Scientist: The target is a hemerythrin domain-containing protein from Actinomycetes, possibly just one domain of it: MSTDAIVLLKEDHREIKAAFRRFQETGKNAHATKGRLVEKIIELLTVHTYTENEVMYPEVRGLLPALEGDILESYEEHHVVDLLVMELAALPPEAERFDAKTAVLIENVEHHIDEEEQEWFP

The starting nanobody, numbered sequentially along its chain: QVQLQESGGGLVQAGGSLRLSCAASGSLSGIVAMDWDRQAPGKQRELVATITSWGRTYYADSVKGRFTISRDNAKNTVYLQMNSLKPEDTAVYYCNAERWLRVDDPRNYWGQGTQVTVSS

Predicted starting complex, target first:
């Protein structure tokens, strides 16, 4: 895995976290802004998850067998995120559960990102 | 830069209809939403309708059920269909494009506006 790929993944993480912060700072009734932010969040996550699942994780599995268990766990974390993304994409921003579902998505993604940056990228 | 050109304004009797158009050109990547805002004399500019890049729409309560925002991606044009017009809809209508270069660097681009006057 090249150092350039890790730099790009960290840039993705930074952008994703910035979108999370903007959502958390958005007022409860600002549904249009929340809609734009969640659309961007889903786009960022979809591209990022695809890159990790289809390019990074297969390469790391081949080069570093000791990480196999961690990588398999990461695939499942992506699966949970994908399910939340699918459900959230179908909700209008004014729906009763929209904010709560977005908050749960944020928690799961941040936990996943922090684990990658603290344990994998070093 | 994003350039926006509004058209379709004019004078109409109460109960009538108008369709506004906003053609976008320039650097269009990163546009997350396009809006119609309006400003009546002596009042603050207010959001009328928005359409996101995914096509989701949002309306001010004062126009729900009467106005419809839509988009033709092939023409990079956003429309506002205004039905059942009331004198209180009289305003200059502005098109806005919100473009995010990065999520924390949003930019807004405005057209010059088009006058809508609804006579009683």
């Amino acid at each position: 895995m090249s150092t350039d790929a890790i730099v790009l993944l960290k840039e993705d993480h930074r952008e994703i976290k910035a979108a999370f912060r903007r959502f958390q700072e958005t007022g409860k009734n600002a549904h249009a802004t929340k809609g734009r932010l969640v659309e961007k969040i889903i786009e960022l996550l979809t591209v990022h998850t695809y890159t990790e699942n289809e390019v990074m994780y297969p390469e790391v599995r081949g080069l570093l067998p000791a990480l196999e268990g961690d990588i398999l766990e990461s695939y499942e974390e992506h699966h949970v995120v994908d399910l939340l993304v699918m459900e959230l994409a179908a909700l209008p921003p004014e729906a009763e559960r929209f904010d709560a579902k977005t908050a749960v998505l944020i928690e799961n993604v941040e936990h996943h990102i922090d684990e990658e940056e603290q344990e994998w990228f070093p | 830069q994003v350039q926006l050109q509004e058209s379709g304004g004019g004078l109409v009797q109460a109960g009538g209809s108008l369709r506004l158009s906003c053609a976008a050109s320039g650097s269009l990547s990163g546009i997350v939403a396009m809006d119609w805002d309006r400003q009546a004399p002596g009042k603050q500019r207010e959001l009328v309708a928005t359409i996101t890049s995914w096509g989701r729409t949002y309306y001010a309560d004062s126009v729900k059920g009467r106005f419809t925002i839509s988009r033709d991606n092939a023409k990079n044009t956003v429309y506002l269909q205004m039905n059942s017009l009331k004198p209180e809809d009289t305003a200059v209508y502005y098109c806005n494009a919100e473009r995010w270069l990065r999520v924390d660097d949003p930019r807004n681009y405005w057209g010059q506006g088009t006058q809508v006057t609804v006579s009683s």

Colleague: Every structure and every effect on binding here is a model's prediction, not a measurement.

Scientist: Do the nanobody edits S53R, W54M, D104E and R107T improve predicted affinity?

Colleague: No, it holds about steady, so the start remains the incumbent. In CDR2, R53 gains a salt bridge to target E43, while M54 gives up tryptophan's hydrogen bond to E43 and its packing on target I42 and A89. In CDR3, E104 meets target A18 but sits near the like-charged E15, and position 107 stays clear. Gains and losses may cancel.

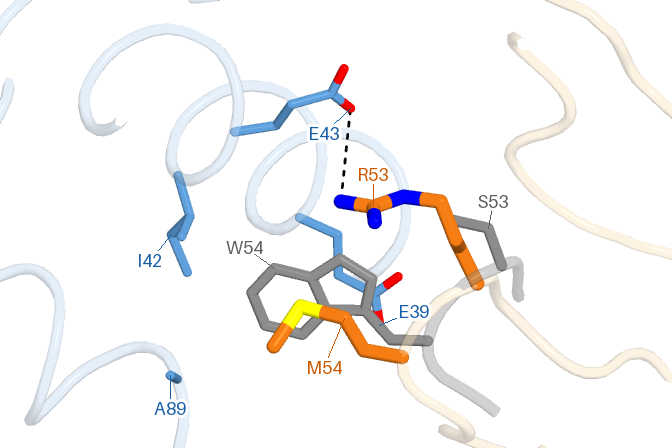
W54M and S53R near target E39, I42, E43 and A89, with old side chains gray, new ones orange and target residues blue. Each close-up shows one of several predicted models, with close polar atoms joined by dashes; the text follows the consensus of the predictions, so the two can differ.

Scientist: Is predicted binding better after E98G, or not?

Colleague: Not. It's far worse, and the model cannot place the nanobody reliably. E98 in CDR3 forms a salt bridge with target R36, and glycine has no side chain to offer. This lone edit suggests that pairing anchors the interface.

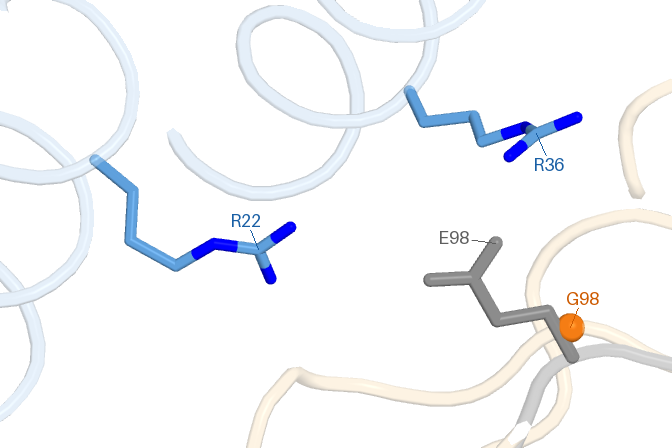
E98G near target R22 and R36, with the variant laid onto the incumbent's pose.

Scientist: W54F, E98I, R102Y and V103Q: keep or toss?

Colleague: Toss; predicted binding falls sharply, with no dependable pose. Isoleucine cannot pair with target R36, which may be explanation enough. But the variant also shrinks the ring at 54 and puts polar glutamine where V103 rests against target E15, A19, R22 and K40, so the blame can't be divided.

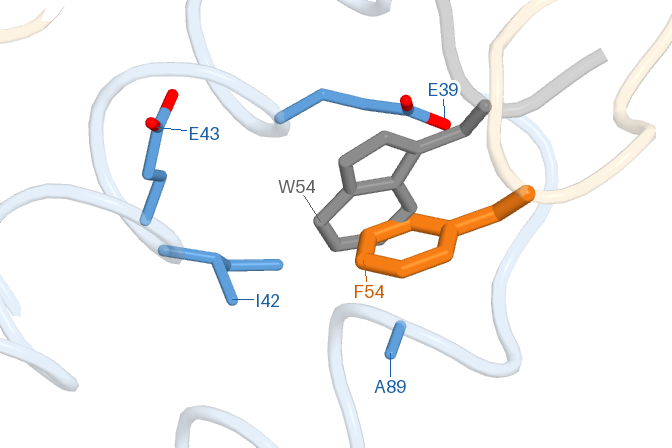
W54F beside target E39, I42, E43 and A89.

Scientist: Would V32W, T50R, T52K and R56P be a gain or a loss?

Colleague: A large predicted loss, with the docking left uncertain. In the incumbent's CDR2, T50 hydrogen-bonds to target R36 and T52 to target E39, while R56 bridges to E39 and bonds to the target backbone at A89 and L91. Long cations may crowd the threonine sites, and proline cannot replace arginine's reach or charge.

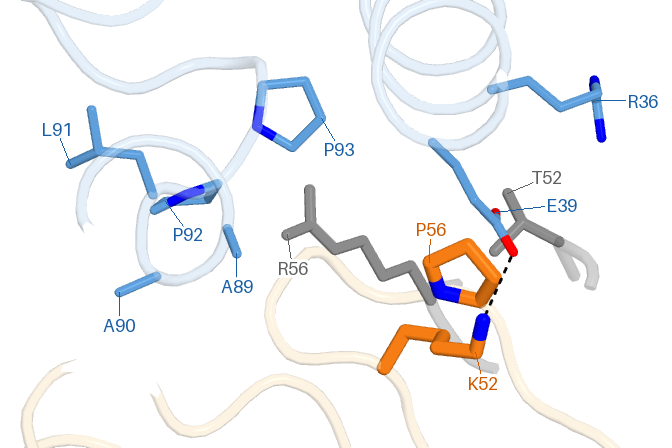
R56P and T52K with target R36, E39 and A89 through P93.

Scientist: Does the variant with A33K, D35F, T52V and R102K bind less or more avidly than the incumbent?

Colleague: Much less avidly, by prediction, and no convincing arrangement emerges. In CDR1, A33 lies against target R36 and D35 forms a salt bridge with it. These edits bring in a positive charge and remove a negative one, probably a poor setting for arginine. Valine also lacks the hydroxyl T52 offers target E39.

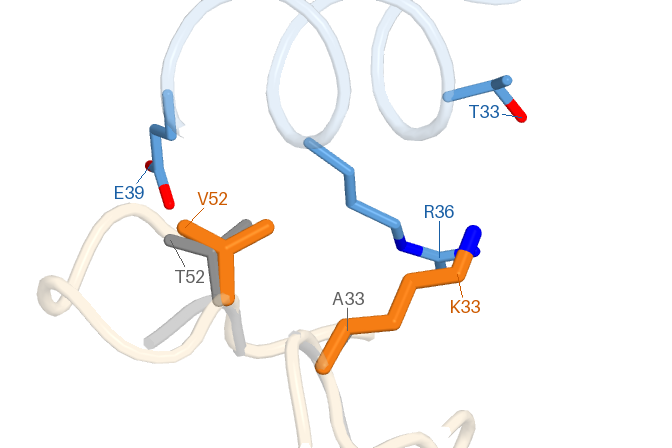
T52V and A33K near target T33, R36 and E39, with the variant overlaid on the incumbent's pose.

Scientist: Is A33G deleterious to binding?

Colleague: No, it is predicted to be advantageous, and this becomes the incumbent. Glycine only grazes target R36, where alanine pressed against it, and the nanobody's T52 now packs on that arginine. Removing the methyl may give R36 room to settle among its polar partners.

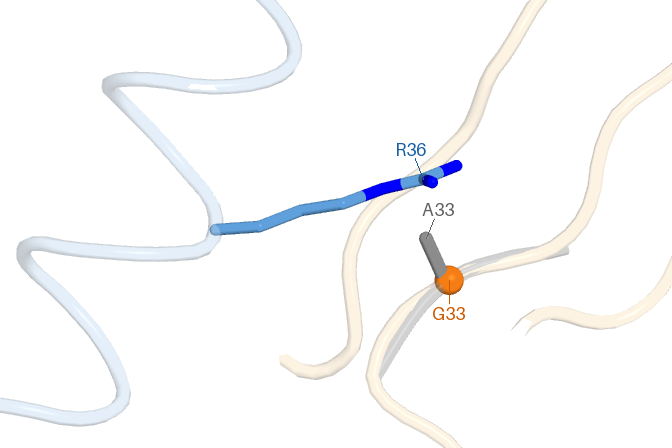
A33G next to target R36.

Scientist: Do S53G, D104E, D105P and R107K improve affinity?

Colleague: No, predicted affinity drops. Position 53 now bonds to target E39 through its backbone instead of a hydroxyl. E104 gains a backbone hydrogen bond to target R22, and R102 a salt bridge to target D12. However, W100 comes away from target R36, and V103 loses its backbone bond to target E15 and its packing on A19. The proline might be reshaping CDR3, though nothing isolates it.

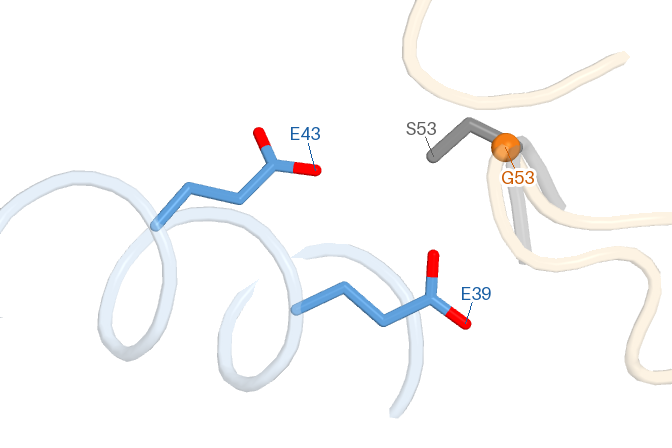
S53G near target E39 and E43.

Scientist: Is binding better after G33D, M34Q, R56H and E98F?

Colleague: It's predicted to be far worse, without a trustworthy pose. Phenylalanine removes the nanobody E98's charge pairing with target R36, and an aspartate at 33 evidently doesn't rescue this combination. Histidine, shorter and mostly neutral, is also unlikely to reproduce R56's bonds to target E39 and the A89 backbone.

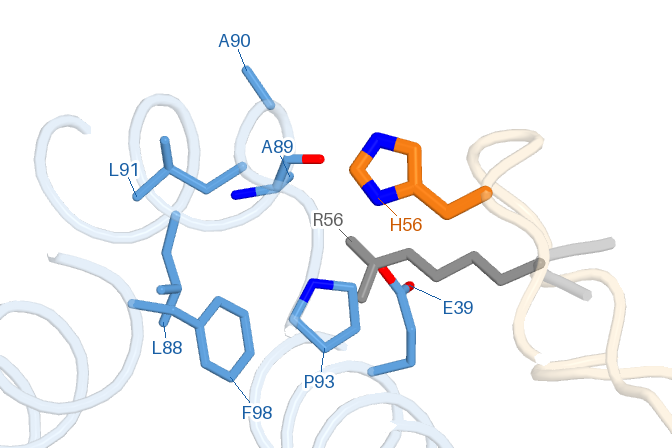
R56H among target E39, L88 through L91, P93 and F98.

Scientist: G33Y, D35Y, W54N and R102Y: keep or toss?

Colleague: Toss; modelled binding worsens greatly, and the placement is unresolved. Tyrosines at 33 and 35 probably crowd target R36 while removing D35's salt bridge. Asparagine offers little to cover target I42 and A89, and Y102 cannot keep the incumbent's salt bridge from R102 to target E15.

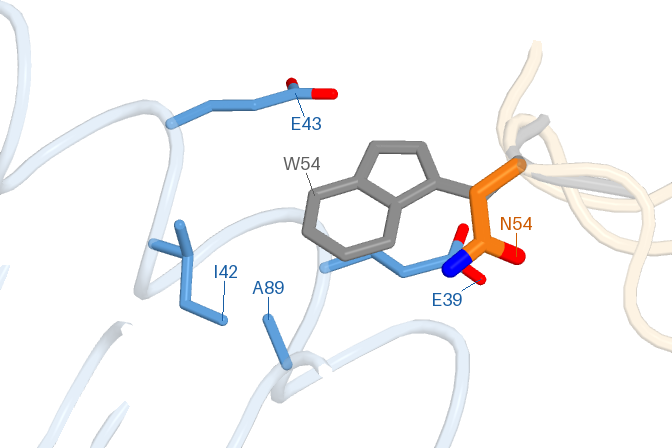
W54N near target E39, I42, E43 and A89, with the variant superimposed on the incumbent's pose.

Scientist: Would M34E, W54F, Y58F and R102N be a gain or a loss?

Colleague: A predicted gain, and the edits carry forward together. The contacts don't readily explain it. F54 keeps target E39 and I42 but lets go of A89 and E43, N102 forfeits the bridge to target E15, and position 34 remains marginal. F58 covers target H31, A32 and P93 as tyrosine did. R56 does add packing on target P93 and a hydrogen bond to the L88 backbone.

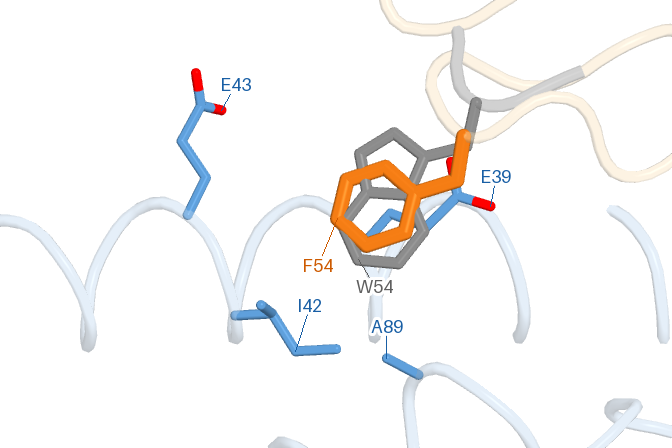
W54F against target E39, I42, E43 and A89.

Scientist: With G33D, E34L, T52S and F58L, is binding less or more avid?

Colleague: Far less avid, the model says. D33 makes a new salt bridge to target R36, but D35 and T50 lose their bonds to it, as though the newcomer disrupts the existing arrangement. S52 still bonds to target E39 but lacks threonine's packing, and L58 no longer holds target H31, A32 or P93.

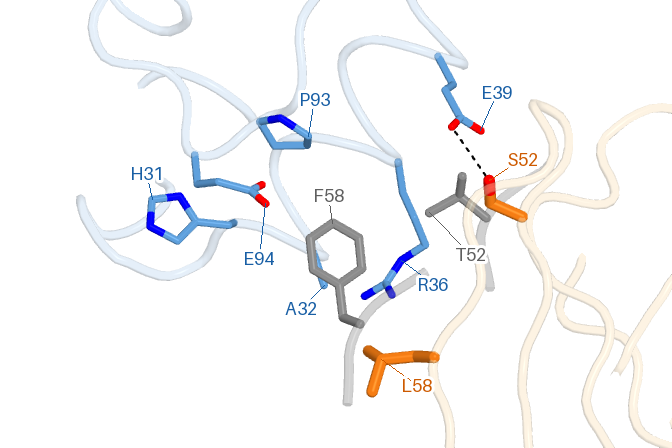
F58L and T52S with target H31, A32, R36, E39, P93 and E94.

Scientist: Are D35Y, S53P, F54W and E98T deleterious?

Colleague: Yes, severely so in the prediction, which settles on no clear binding mode. The acids that pair with target R36, D35 and E98, both go. Proline also lacks the backbone NH and hydroxyl that S53 can offer target E39. Amid those changes, the tryptophan can't be judged.

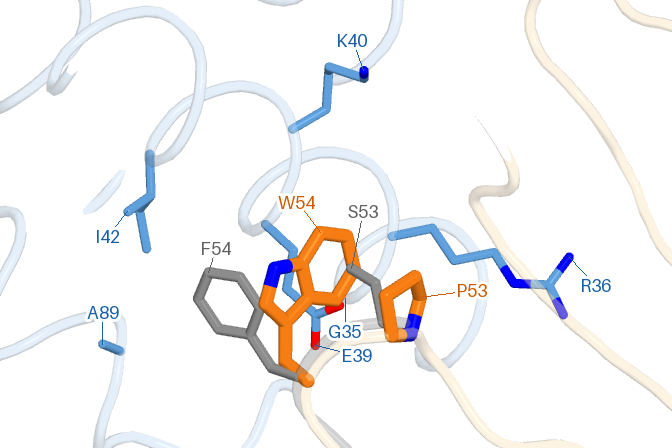
F54W and S53P near target G35, R36, E39, K40, I42 and A89, with the variant laid onto the incumbent's pose.

Scientist: Does F58Y alone improve affinity?

Colleague: No, computed affinity drops. Either ring lies on target H31, A32 and P93, so the contacts don't show why. The hydroxyl may be costly to bury against this largely nonpolar patch. The reversal suggests that Y58F contributed to the earlier gain.

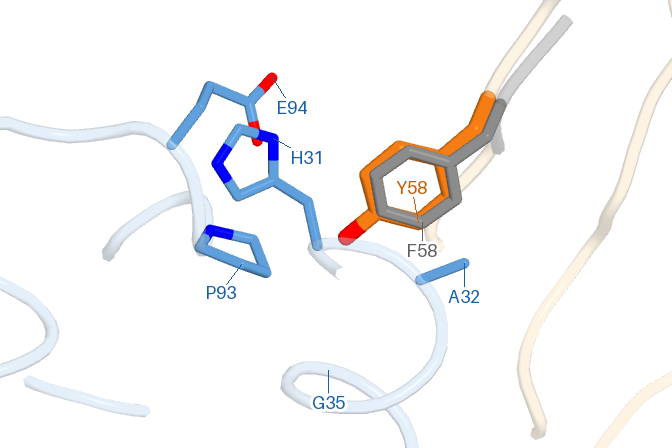
F58Y beside target H31, A32, G35, P93 and E94.

Scientist: Is binding better after L28S, S53A, F54W and D104E?

Colleague: Better, yes, by prediction, and this is the new incumbent. W54 regains packing on target A89, and A53 keeps the backbone bond to target E39 without a hydroxyl. E104, longer than aspartate, rests on target A18 and reaches R21 for a salt bridge, while S28 stays off the target. No edit can take sole credit; D104E has also appeared in variants that brought no gain.

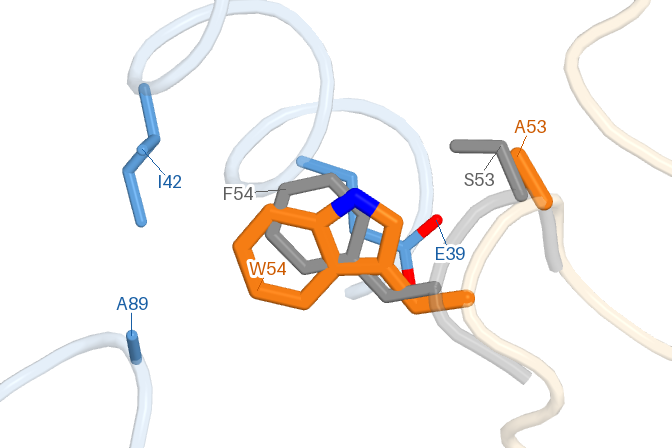
F54W and S53A with target E39, I42 and A89.

Scientist: F58E, E98D, N102T and E104L: keep or toss?

Colleague: Toss; expected binding is far poorer, and the pose becomes doubtful. Glutamate at 58 replaces a packing ring with a negative charge near target E94. D98 keeps its charge but may be too short for target R36, and leucine at 104 cannot form the salt bridge to target R21.

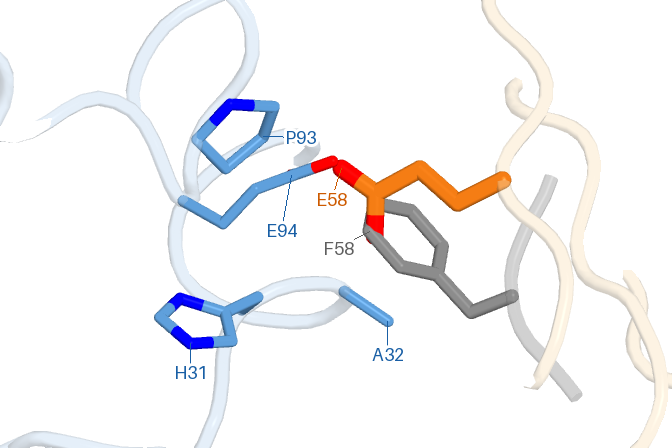
F58E near target H31, A32, P93 and E94.

Scientist: Would A53T be a gain or a loss?

Colleague: A predicted loss. The backbone hydrogen bond to target E39 persists, so the contacts leave this unexplained. Size alone seems an unlikely cause, since arginine sat here in a variant that held steady. Threonine's branching close to the backbone may suit this loop poorly.

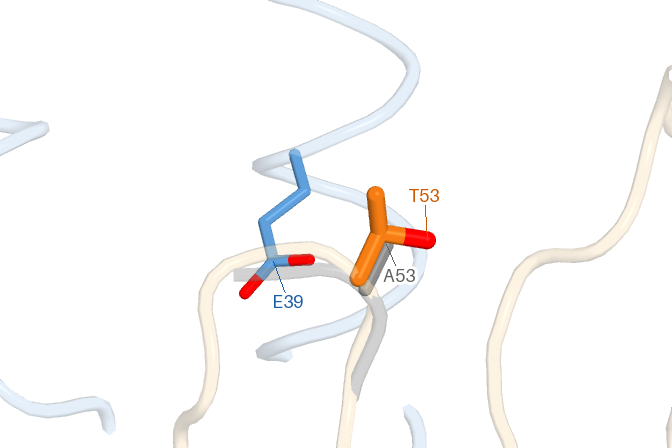
A53T next to target E39.

Scientist: Does the variant with E34W, T50L, W54A and R56V bind less or more avidly?

Colleague: Much less avidly, as modelled. L50 touches target A32 but cannot hydrogen-bond to R36, and D35's bridge to that arginine goes too. A54 retains target E39 but leaves I42 and A89 uncovered. V56 loses the salt bridge to E39 and the bonds to the target's A89 and L91 backbone, and W34 adds no lasting contact.

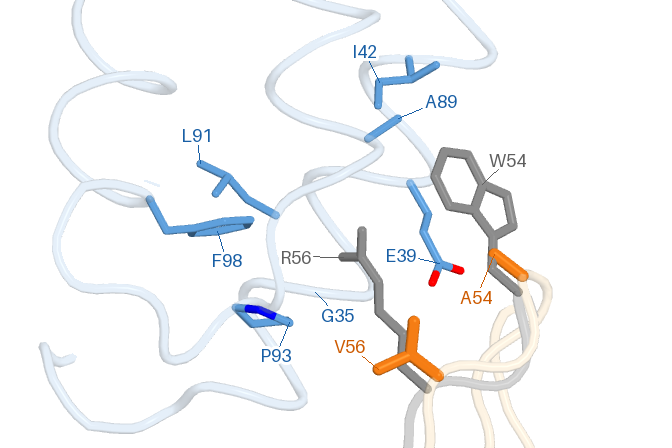
R56V and W54A among target G35, E39, I42, A89, L91, P93 and F98.

Scientist: Are G33Y, I51D, A53H and F58V deleterious?

Colleague: Yes, strongly, according to the model, which finds no credible fit. Tyrosine probably fills the space glycine leaves beside target R36, and valine lacks the ring that covers target H31, A32, P93 and E94. I51 usually points into a nanobody's core, so aspartate there could also unsettle the fold.

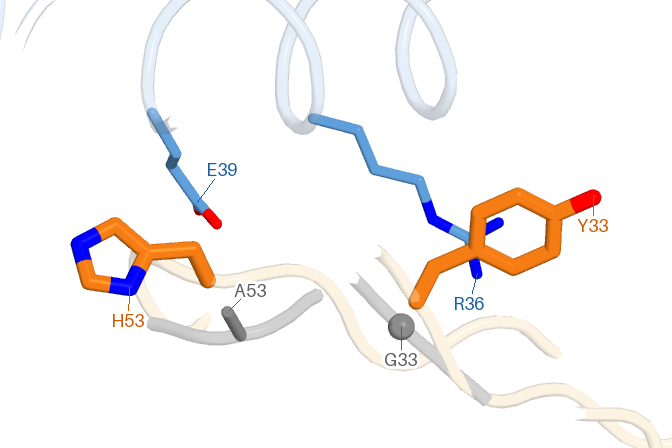
A53H and G33Y near target R36 and E39, with the variant overlaid on the incumbent's pose.

Scientist: Which design comes out best overall?

Colleague: The incumbent, which differs from the start by L28S, A33G, M34E, S53A, Y58F, R102N and D104E. Its predicted binding is far better than the start's, and its interface is modelled with confidence.

Its sequence is: QVQLQESGGGLVQAGGSLRLSCAASGSSSGIVGEDWDRQAPGKQRELVATITAWGRTFYADSVKGRFTISRDNAKNTVYLQMNSLKPEDTAVYYCNAERWLNVEDPRNYWGQGTQVTVSS

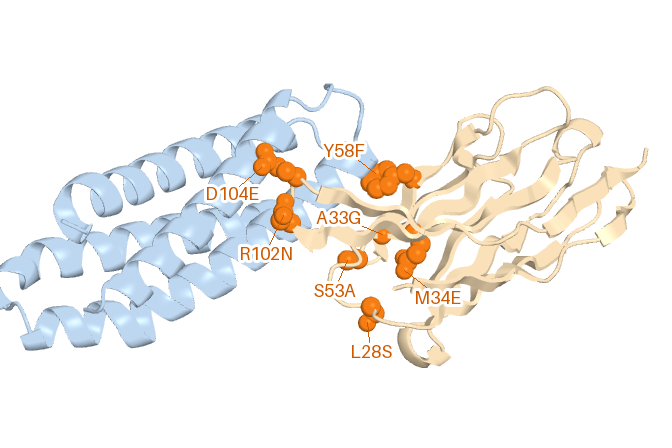
The whole final complex, with the target pale blue, the nanobody pale orange and side chains that differ from the start as orange spheres.

Scientist: So what does this target want from a binder?

Colleague: The predictions favor a close-fitting, acidic site for the target's helical R36: nanobody D35 and E98 for charge, T50 for a hydrogen bond, and glycine at 33 for room. For target E39, they favor T52's hydroxyl, the backbone at 53 and 54, and R56, which also reaches the target backbone at A89 and L91.

Around that polar center, they favor an aromatic ring at 54 over target I42, and phenylalanine rather than tyrosine at 58 over target H31, A32 and P93. In CDR3, W100 lies across target R22, R36, L37 and K40, V103 supplies packing and backbone bonds around target E15 to R22, and E104 can pair with target R21.

The lone edits argue against stripping E98's side chain, adding a hydroxyl at 58 or placing threonine at 53. Less directly, the combined edits warn against bulk or charge at 33, losing the acid at 35, and shortening R56.